Substitutions in a minibinder against a PemK/MazF family toxin

The starting design was a 75-residue helical minibinder against a type II toxin-antitoxin system PemK/MazF family toxin from a Spirochaetaceae bacterium. All structures and binding outcomes were computed, and none was measured.

Target sequence: MSYEPGEIVEVPFPFVERPIQKVRPALVLSSPAFTQDSGVVVLAMITSARRSSWTSDVNIADWGEAGLRAPSVIRWKVFSIDVDLILNRRGALSPADQKQTSAGFCRCFAAYTAG

Starting binder sequence: SRAEAVLAFMHKAYDQLYDIYEESRTLSEMMRKMNALIARLIAEARAEGFSDAEVEEMRQFMESTRAGFRRIMQQ

Structure prediction before any mutation:
């Protein structure tokens, strides 16, 4: 199973086995080639727009189209997991939201994006 | 039932621990807040009349959850 940048997936969070398992949406940042090589997917946190307090948070304008159930933001709290831990695909960012997310990414990681 | 009450407490504890992870900017801030929360929730569980065994189960769950968030934060 491969995941493309811009897809929104569900993950168990935080990744421990337990009698209660909570599931959260997250944004795929990594390429399928990276995942194929490493077994790892790199993700950004998605959280409620009501709780948005970081200037670097990126609003997801088309959250319903993306498969999210409420107004949400991308927060650059980046983490990685084994690809086998991803539970489901929920959707993907709209083209407009992908553009804004790419801009936000470049603001945070410009030195490593060649532009 | 008592089992349902323990699970309800654990769901509440998870939600509050997740909120601290979500809003914290540093590992130190997160750990300080989570440690304080766990201590408060343990005291609350005892005041609500949960048994020593039930409180120990809740404590282990909260500490395991905190360890999970710590691992993510340290990546």
């Amino acid at each position: 199973m491969s995941y493309e940048p811009g897809e929104i997936v569900e993950v168990p969070f935080p990744f421990v086995e337990r009698p209660i398992q909570k599931v959260r949406p997250a944004l795929v940042l990594s390429s399928p080639a990276f995942t194929q090589d490493s077994g790892v997917v790199v993700l950004a946190m998605i959280t409620s727009a009501r709780r948005s307090s970081w200037t670097s948070d990126v609003n997801i304008a088309d959250w319903g189209e993306a498969g999210l159930r409420a107004p949400s933001v991308i927060r650059w709290k980046v983490f990685s997991i084994d690809v086998d831990l991803i539970l489901n695909r929920r959707g993907a960012l709209s083209p407009a939201d992908q553009k804004q997310t790419s801009a936000g990414f470049c603001r945070c990681f410009a030195a490593y994006t060649a532009g | 039932s008592r089992a349902e009450a323990v699970l309800a407490f654990m769901h509440k504890a998870y939600d509050q621990l997740y909120d601290i992870y979500e809003e914290s900017r540093t590992l130190s801030e997160m750990m300080r807040k989570m440690n304080a929360l766990i201590a408060r929730l343990i005291a609350e569980a005892r005041a609500e009349g949960f048994s020593d065994a039930e409180v120990e189960e809740m404590r282990q769950f909260m500490e395991s959850t905190r360890a999970g968030f710590r691992r993510i934060m340290q990546q």

Binder helices 1 and 3 formed most of the interface. Binder Y14, Y18, Y21, F69 and I72 gathered around target F13, while binder L7, M10, H11 and F61 covered target I20. Binder D15 paired with target K22, and binder D19, E22 and E23 with target R51.

Step 1. With Y21F+R25I+F69L installed, the design was predicted to be an inferior binder. Binder Y21 and F69 had rested on target F13, and loop residue R25 had hydrogen-bonded to the backbone of target S53. The variant could not be placed reliably, so lost aromatic packing or hydrogen bonding remained possible causes only.

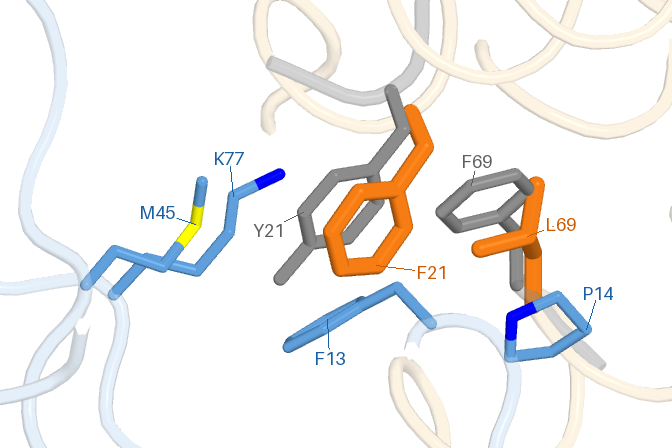
Y21F+F69L near target F13, P14, M45 and K77, with old side chains gray, new ones orange and target residues blue. Here and below, any dashes link polar atoms that lie close in one sampled model; the text goes by what most predictions agree on, which may be fewer bonds.

Step 2. The computed outcome of M10A+Y18S+D19S was a less stable complex. These helix 1 residues had contacted target I20, F13, R24 and R51. No dependable pose emerged, but three shorter side chains plausibly gave up packing and a salt bridge.

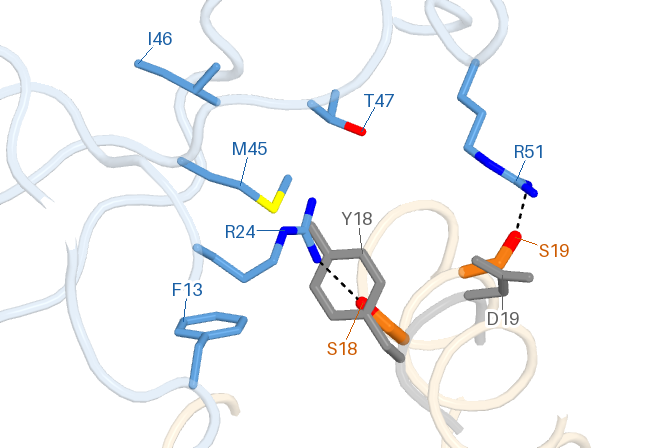
Y18S+D19S near target F13, R24 and R51.

Step 3. The binder received D15E+I72V+Q75I, and predicted binding declined. Binder D15 had paired with target K22, I72 had nestled against target F13, P14, F15 and F79, and terminal Q75 had hydrogen-bonded to the target S80 backbone. The new arrangement was uncertain, though valine may have filled that hydrophobic patch less fully.

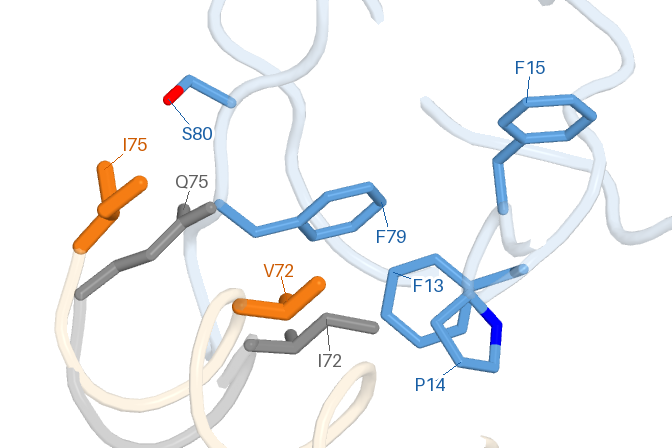
I72V+Q75I near target F13, F15, F79 and S80.

Step 4. Carrying Y14L+Y18Q+M73S, the binder was about equal to the current lead in predicted binding. Binder L14 traded the tyrosine's contacts with target F13 and P14 for I20 and Q21. Binder Q18 still met target F13 and R24, without the hydrogen bond, and S73 lost target K77. Gains, including a salt bridge from binder E22 to target R24, may have offset the losses. The starting design remained the current lead.

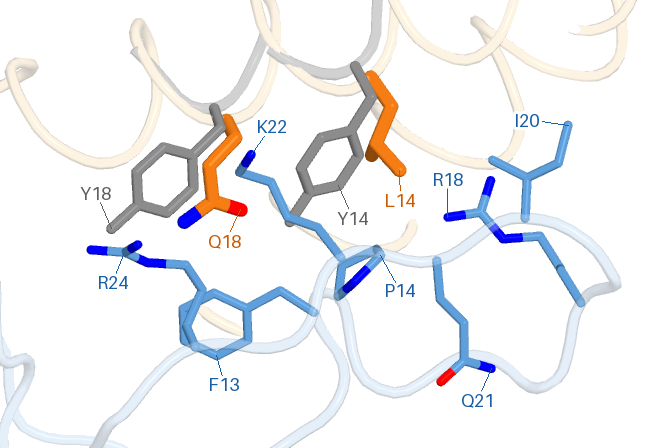
Y14L+Y18Q near target F13, I20, K22 and R24.

Step 5. The E23I+Q75R variant's predicted affinity decreased. Binder E23 had paired with target R51, and Q75 had contacted target F79 and S80. The variant's placement was unresolved, but removing an acid and adding a base probably suited this positively charged site poorly.

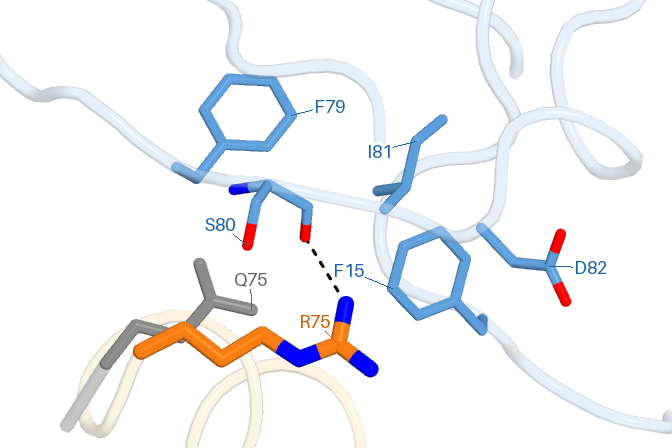
Q75R near target F15, F79 and S80.

Step 6. Introducing E22R+R71Y greatly decreased predicted affinity. Binder E22, late in helix 1, had hydrogen-bonded to target T47 and paired with target R51, whereas binder R71 had no persistent contact. Repulsion between the new arginine and target R51 was a likely cause, although the substitutions were not separated and no trustworthy pose was found.

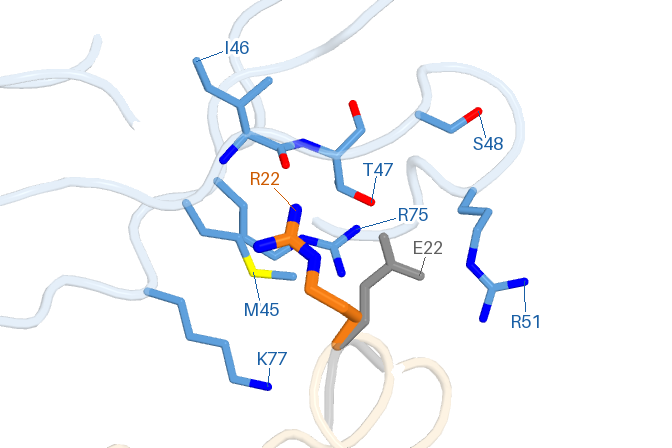
E22R, overlaid on the earlier design's pose, near target M45, T47 and R51.

Step 7. With Y14I+Y18F installed, the design was predicted to be a far superior binder. In helix 1, Y14 had touched target F13, P14 and K22, whereas I14 lay against target I20, Q21 and K22. Binder F18 lost the hydrogen bond to target R24 but packed against target F13, K22 and R24. An aliphatic residue at 14 may have fitted the target loop better, and step 4 suggested that it needed an aromatic neighbor at 18, though neither substitution was isolated. This variant became the current lead.

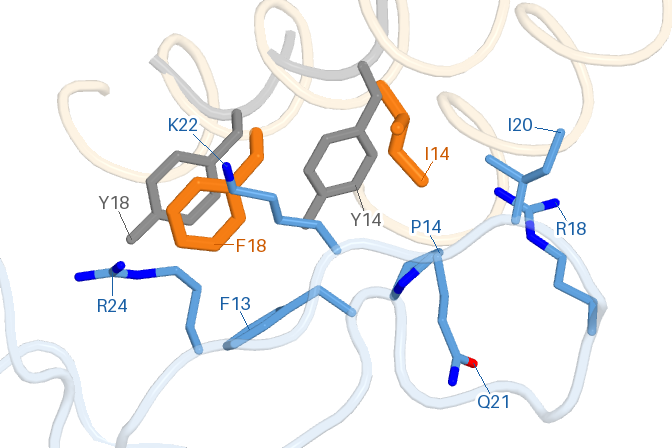
Y14I+Y18F near target F13, I20, Q21, K22 and R24.

Step 8. The modelled outcome of I14V+D15S+F69K was a strongly destabilized complex. The substitutions shortened binder I14, removed the acid paired with target K22, and put a charge where binder F69 had covered target F13 and P14. Any of these could have hurt, and the new contacts could not be established.

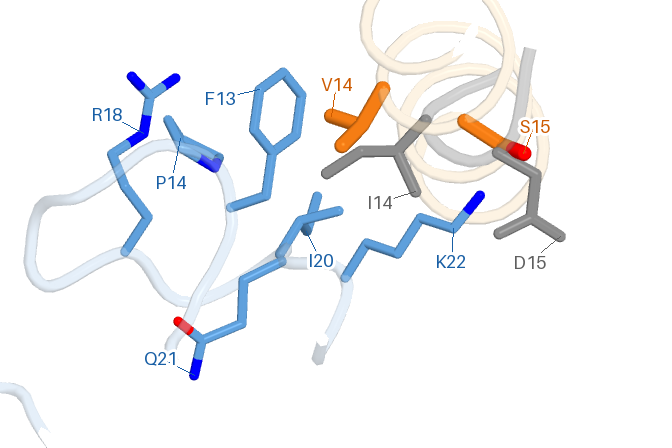
I14V+D15S near target I20, Q21 and K22.

Step 9. The binder received E22V+F61L+Q75E, and expected binding declined sharply. Valine could not reproduce the polar bonds from binder E22 to target T47 and R51, and leucine offered less surface than binder F61 had presented to target R18 and I20. Without a reliable pose, these explanations stayed tentative.

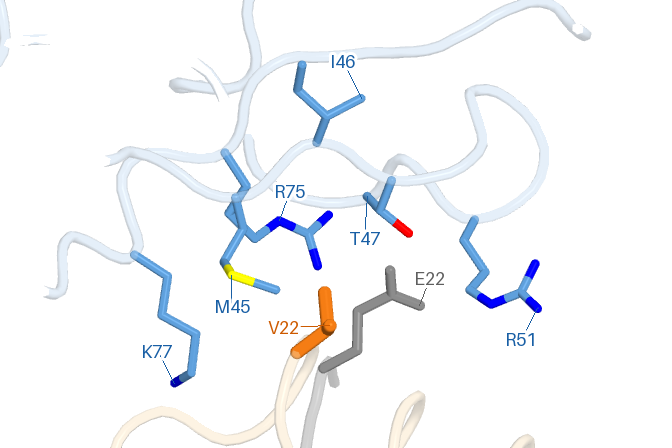
E22V near target M45, T47 and R51.

Step 10. Carrying E22Q+S64Q+Q75N, the binder was impaired in predicted binding relative to the current lead. Binder Q22 kept the hydrogen bond to target T47, but the salt bridges from positions 22 and 23 to target R51 disappeared. Binder N75 lost target S80, and Q64 only grazed target V16 and R18. This suggested that charge at 22, reach at 75, or both mattered.

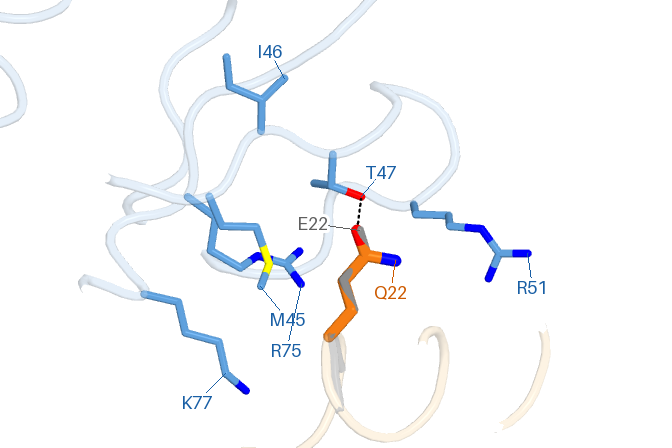
E22Q near target M45, T47 and R51.

Step 11. The I14L+T65S variant's predicted affinity increased. Binder L14 retained target I20, Q21 and K22, and S65 in helix 3 hydrogen-bonded to target R18, as T65 had in the current lead. Binder Q75 regained packing against target F79, but the otherwise similar contacts did little to explain the gain. Both substitutions were carried forward.

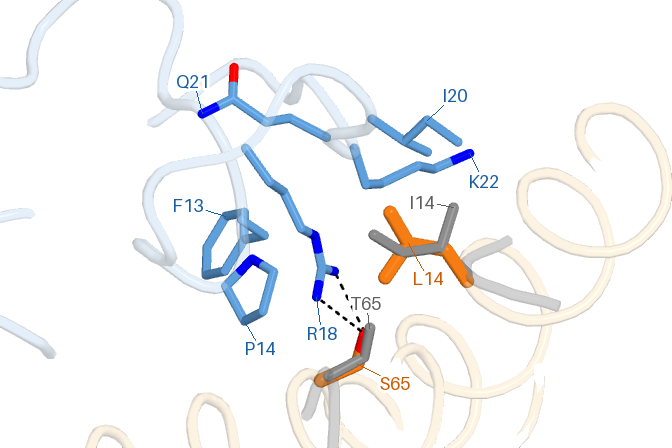
I14L+T65S near target R18, I20, Q21 and K22.

Step 12. Introducing E22D+F61D+Q75Y greatly decreased computed affinity. Binder D22 kept the charge but may have been too short to span target T47 and R51. The ring of binder F61, previously against target R18 and I20, was also gone, as was the glutamine bonded to target S80. The variant's geometry was too uncertain to distinguish these causes.

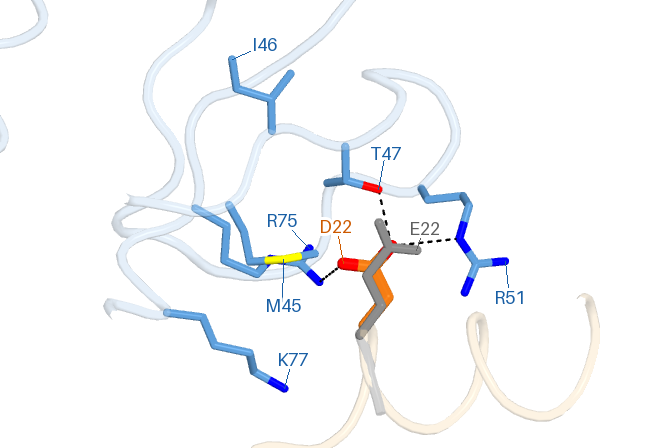
E22D near target M45, T47 and R51.

Step 13. With M10Q+H11R installed, the design was predicted to be a roughly equivalent binder. In helix 1, Q10 packed against target I20 as methionine had, while R11 only brushed target I20 and Q21. Renewed packing of binder L7 on target I20 may have compensated. The current lead was kept.

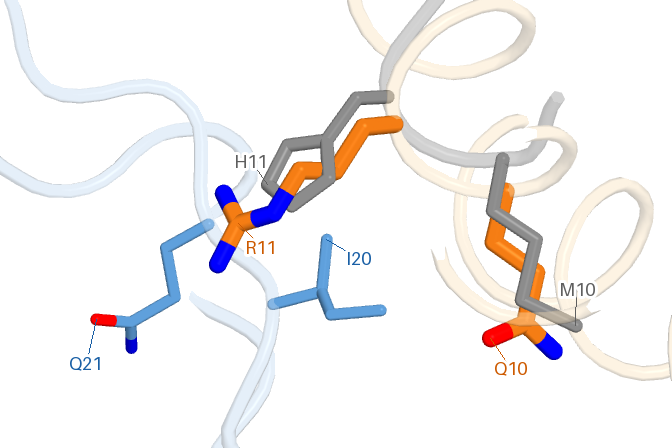
M10Q+H11R near target I20 and Q21.

Step 14. The predicted outcome of E23Y+R25Y was a much less stable complex. Binder Y23 touched target R51 and S53 and hydrogen-bonded to the R51 backbone, but the salt bridge was lost. Binder Y25 stayed on target W54 without the hydrogen bond to target S53, and binder D19 and Q75 lost packing. Aromatic bulk apparently could not replace the charged side chains here.

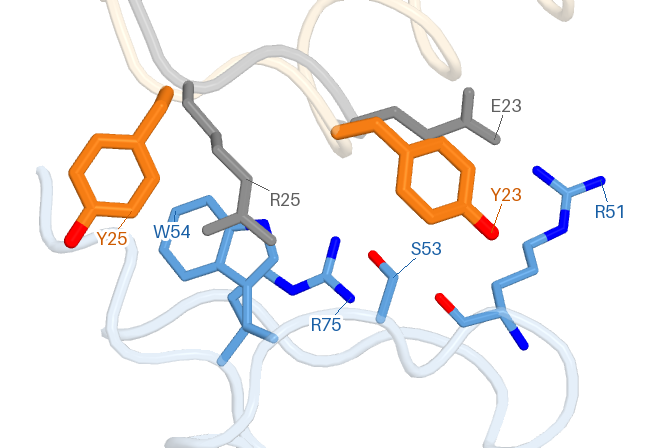
E23Y+R25Y near target R51, S53 and W54.

Step 15. The binder received L7Q+M10Q+H11R, with essentially no change in predicted binding. Both glutamines lay against target I20, while binder R11 made only glancing contact where histidine had packed. This end of helix 1 seemed to tolerate long polar side chains. The substitutions were not adopted.

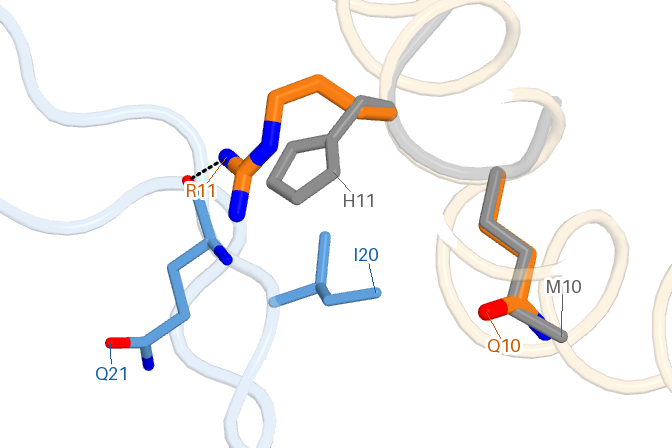
M10Q+H11R beside target I20 and Q21.

Step 16. Carrying M10Q+H11R+F18Y, the binder was improved in predicted binding over the current lead. Binder Y18 met target F13, K22 and R24 just as phenylalanine had, Q10 and L7 packed against target I20, and R11 hydrogen-bonded to the target Q21 backbone. Since M10Q+H11R alone had been neutral, F18Y made the difference in this background. Its own contacts did not explain why, though a small shift might have enabled the R11 bond. All three substitutions were kept.

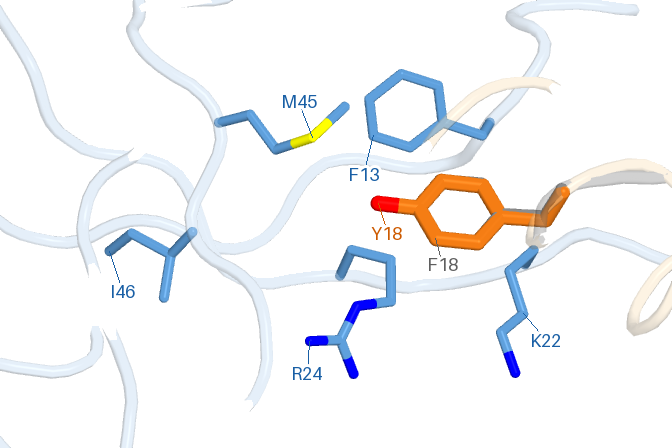
F18Y near target F13, K22 and R24.

The best design overall came from step 16. It carried M10Q+H11R+Y14L+T65S relative to the start, with Y18 restored, and was predicted to bind far better through a confidently modelled interface.

Final binder sequence: SRAEAVLAFQRKALDQLYDIYEESRTLSEMMRKMNALIARLIAEARAEGFSDAEVEEMRQFMESSRAGFRRIMQQ

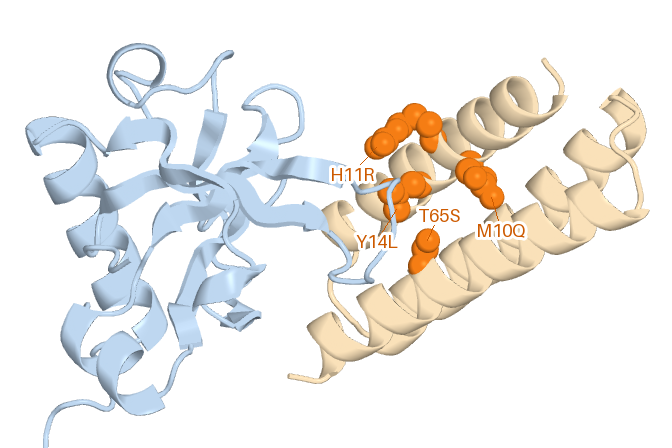
The final complex, with the target pale blue, the binder pale orange and side chains differing from the start as orange spheres.

The predictions favored a hydrophobic center around target F13, supplied by binder Y18, Y21, F69 and I72, with F61 against target R18 and I20. At binder position 14 they favored leucine or isoleucine along target I20 to K22, provided an aromatic residue accompanied it at 18. Binder positions 7, 10 and 11 accepted long polar side chains.

Around that center, the favored designs kept acids at binder 15, 19, 22 and 23 near target K22 and R51, with glutamate at 22 reaching target T47. They also made hydrogen bonds from binder R25, S65 and Q75 to target S53, R18 and S80, respectively. The predictions argued against removing or reversing those negative charges, replacing E22 or Q75, and shrinking or charging the hydrophobic residues of helix 3, although each of these warnings came from substitutions made in combination.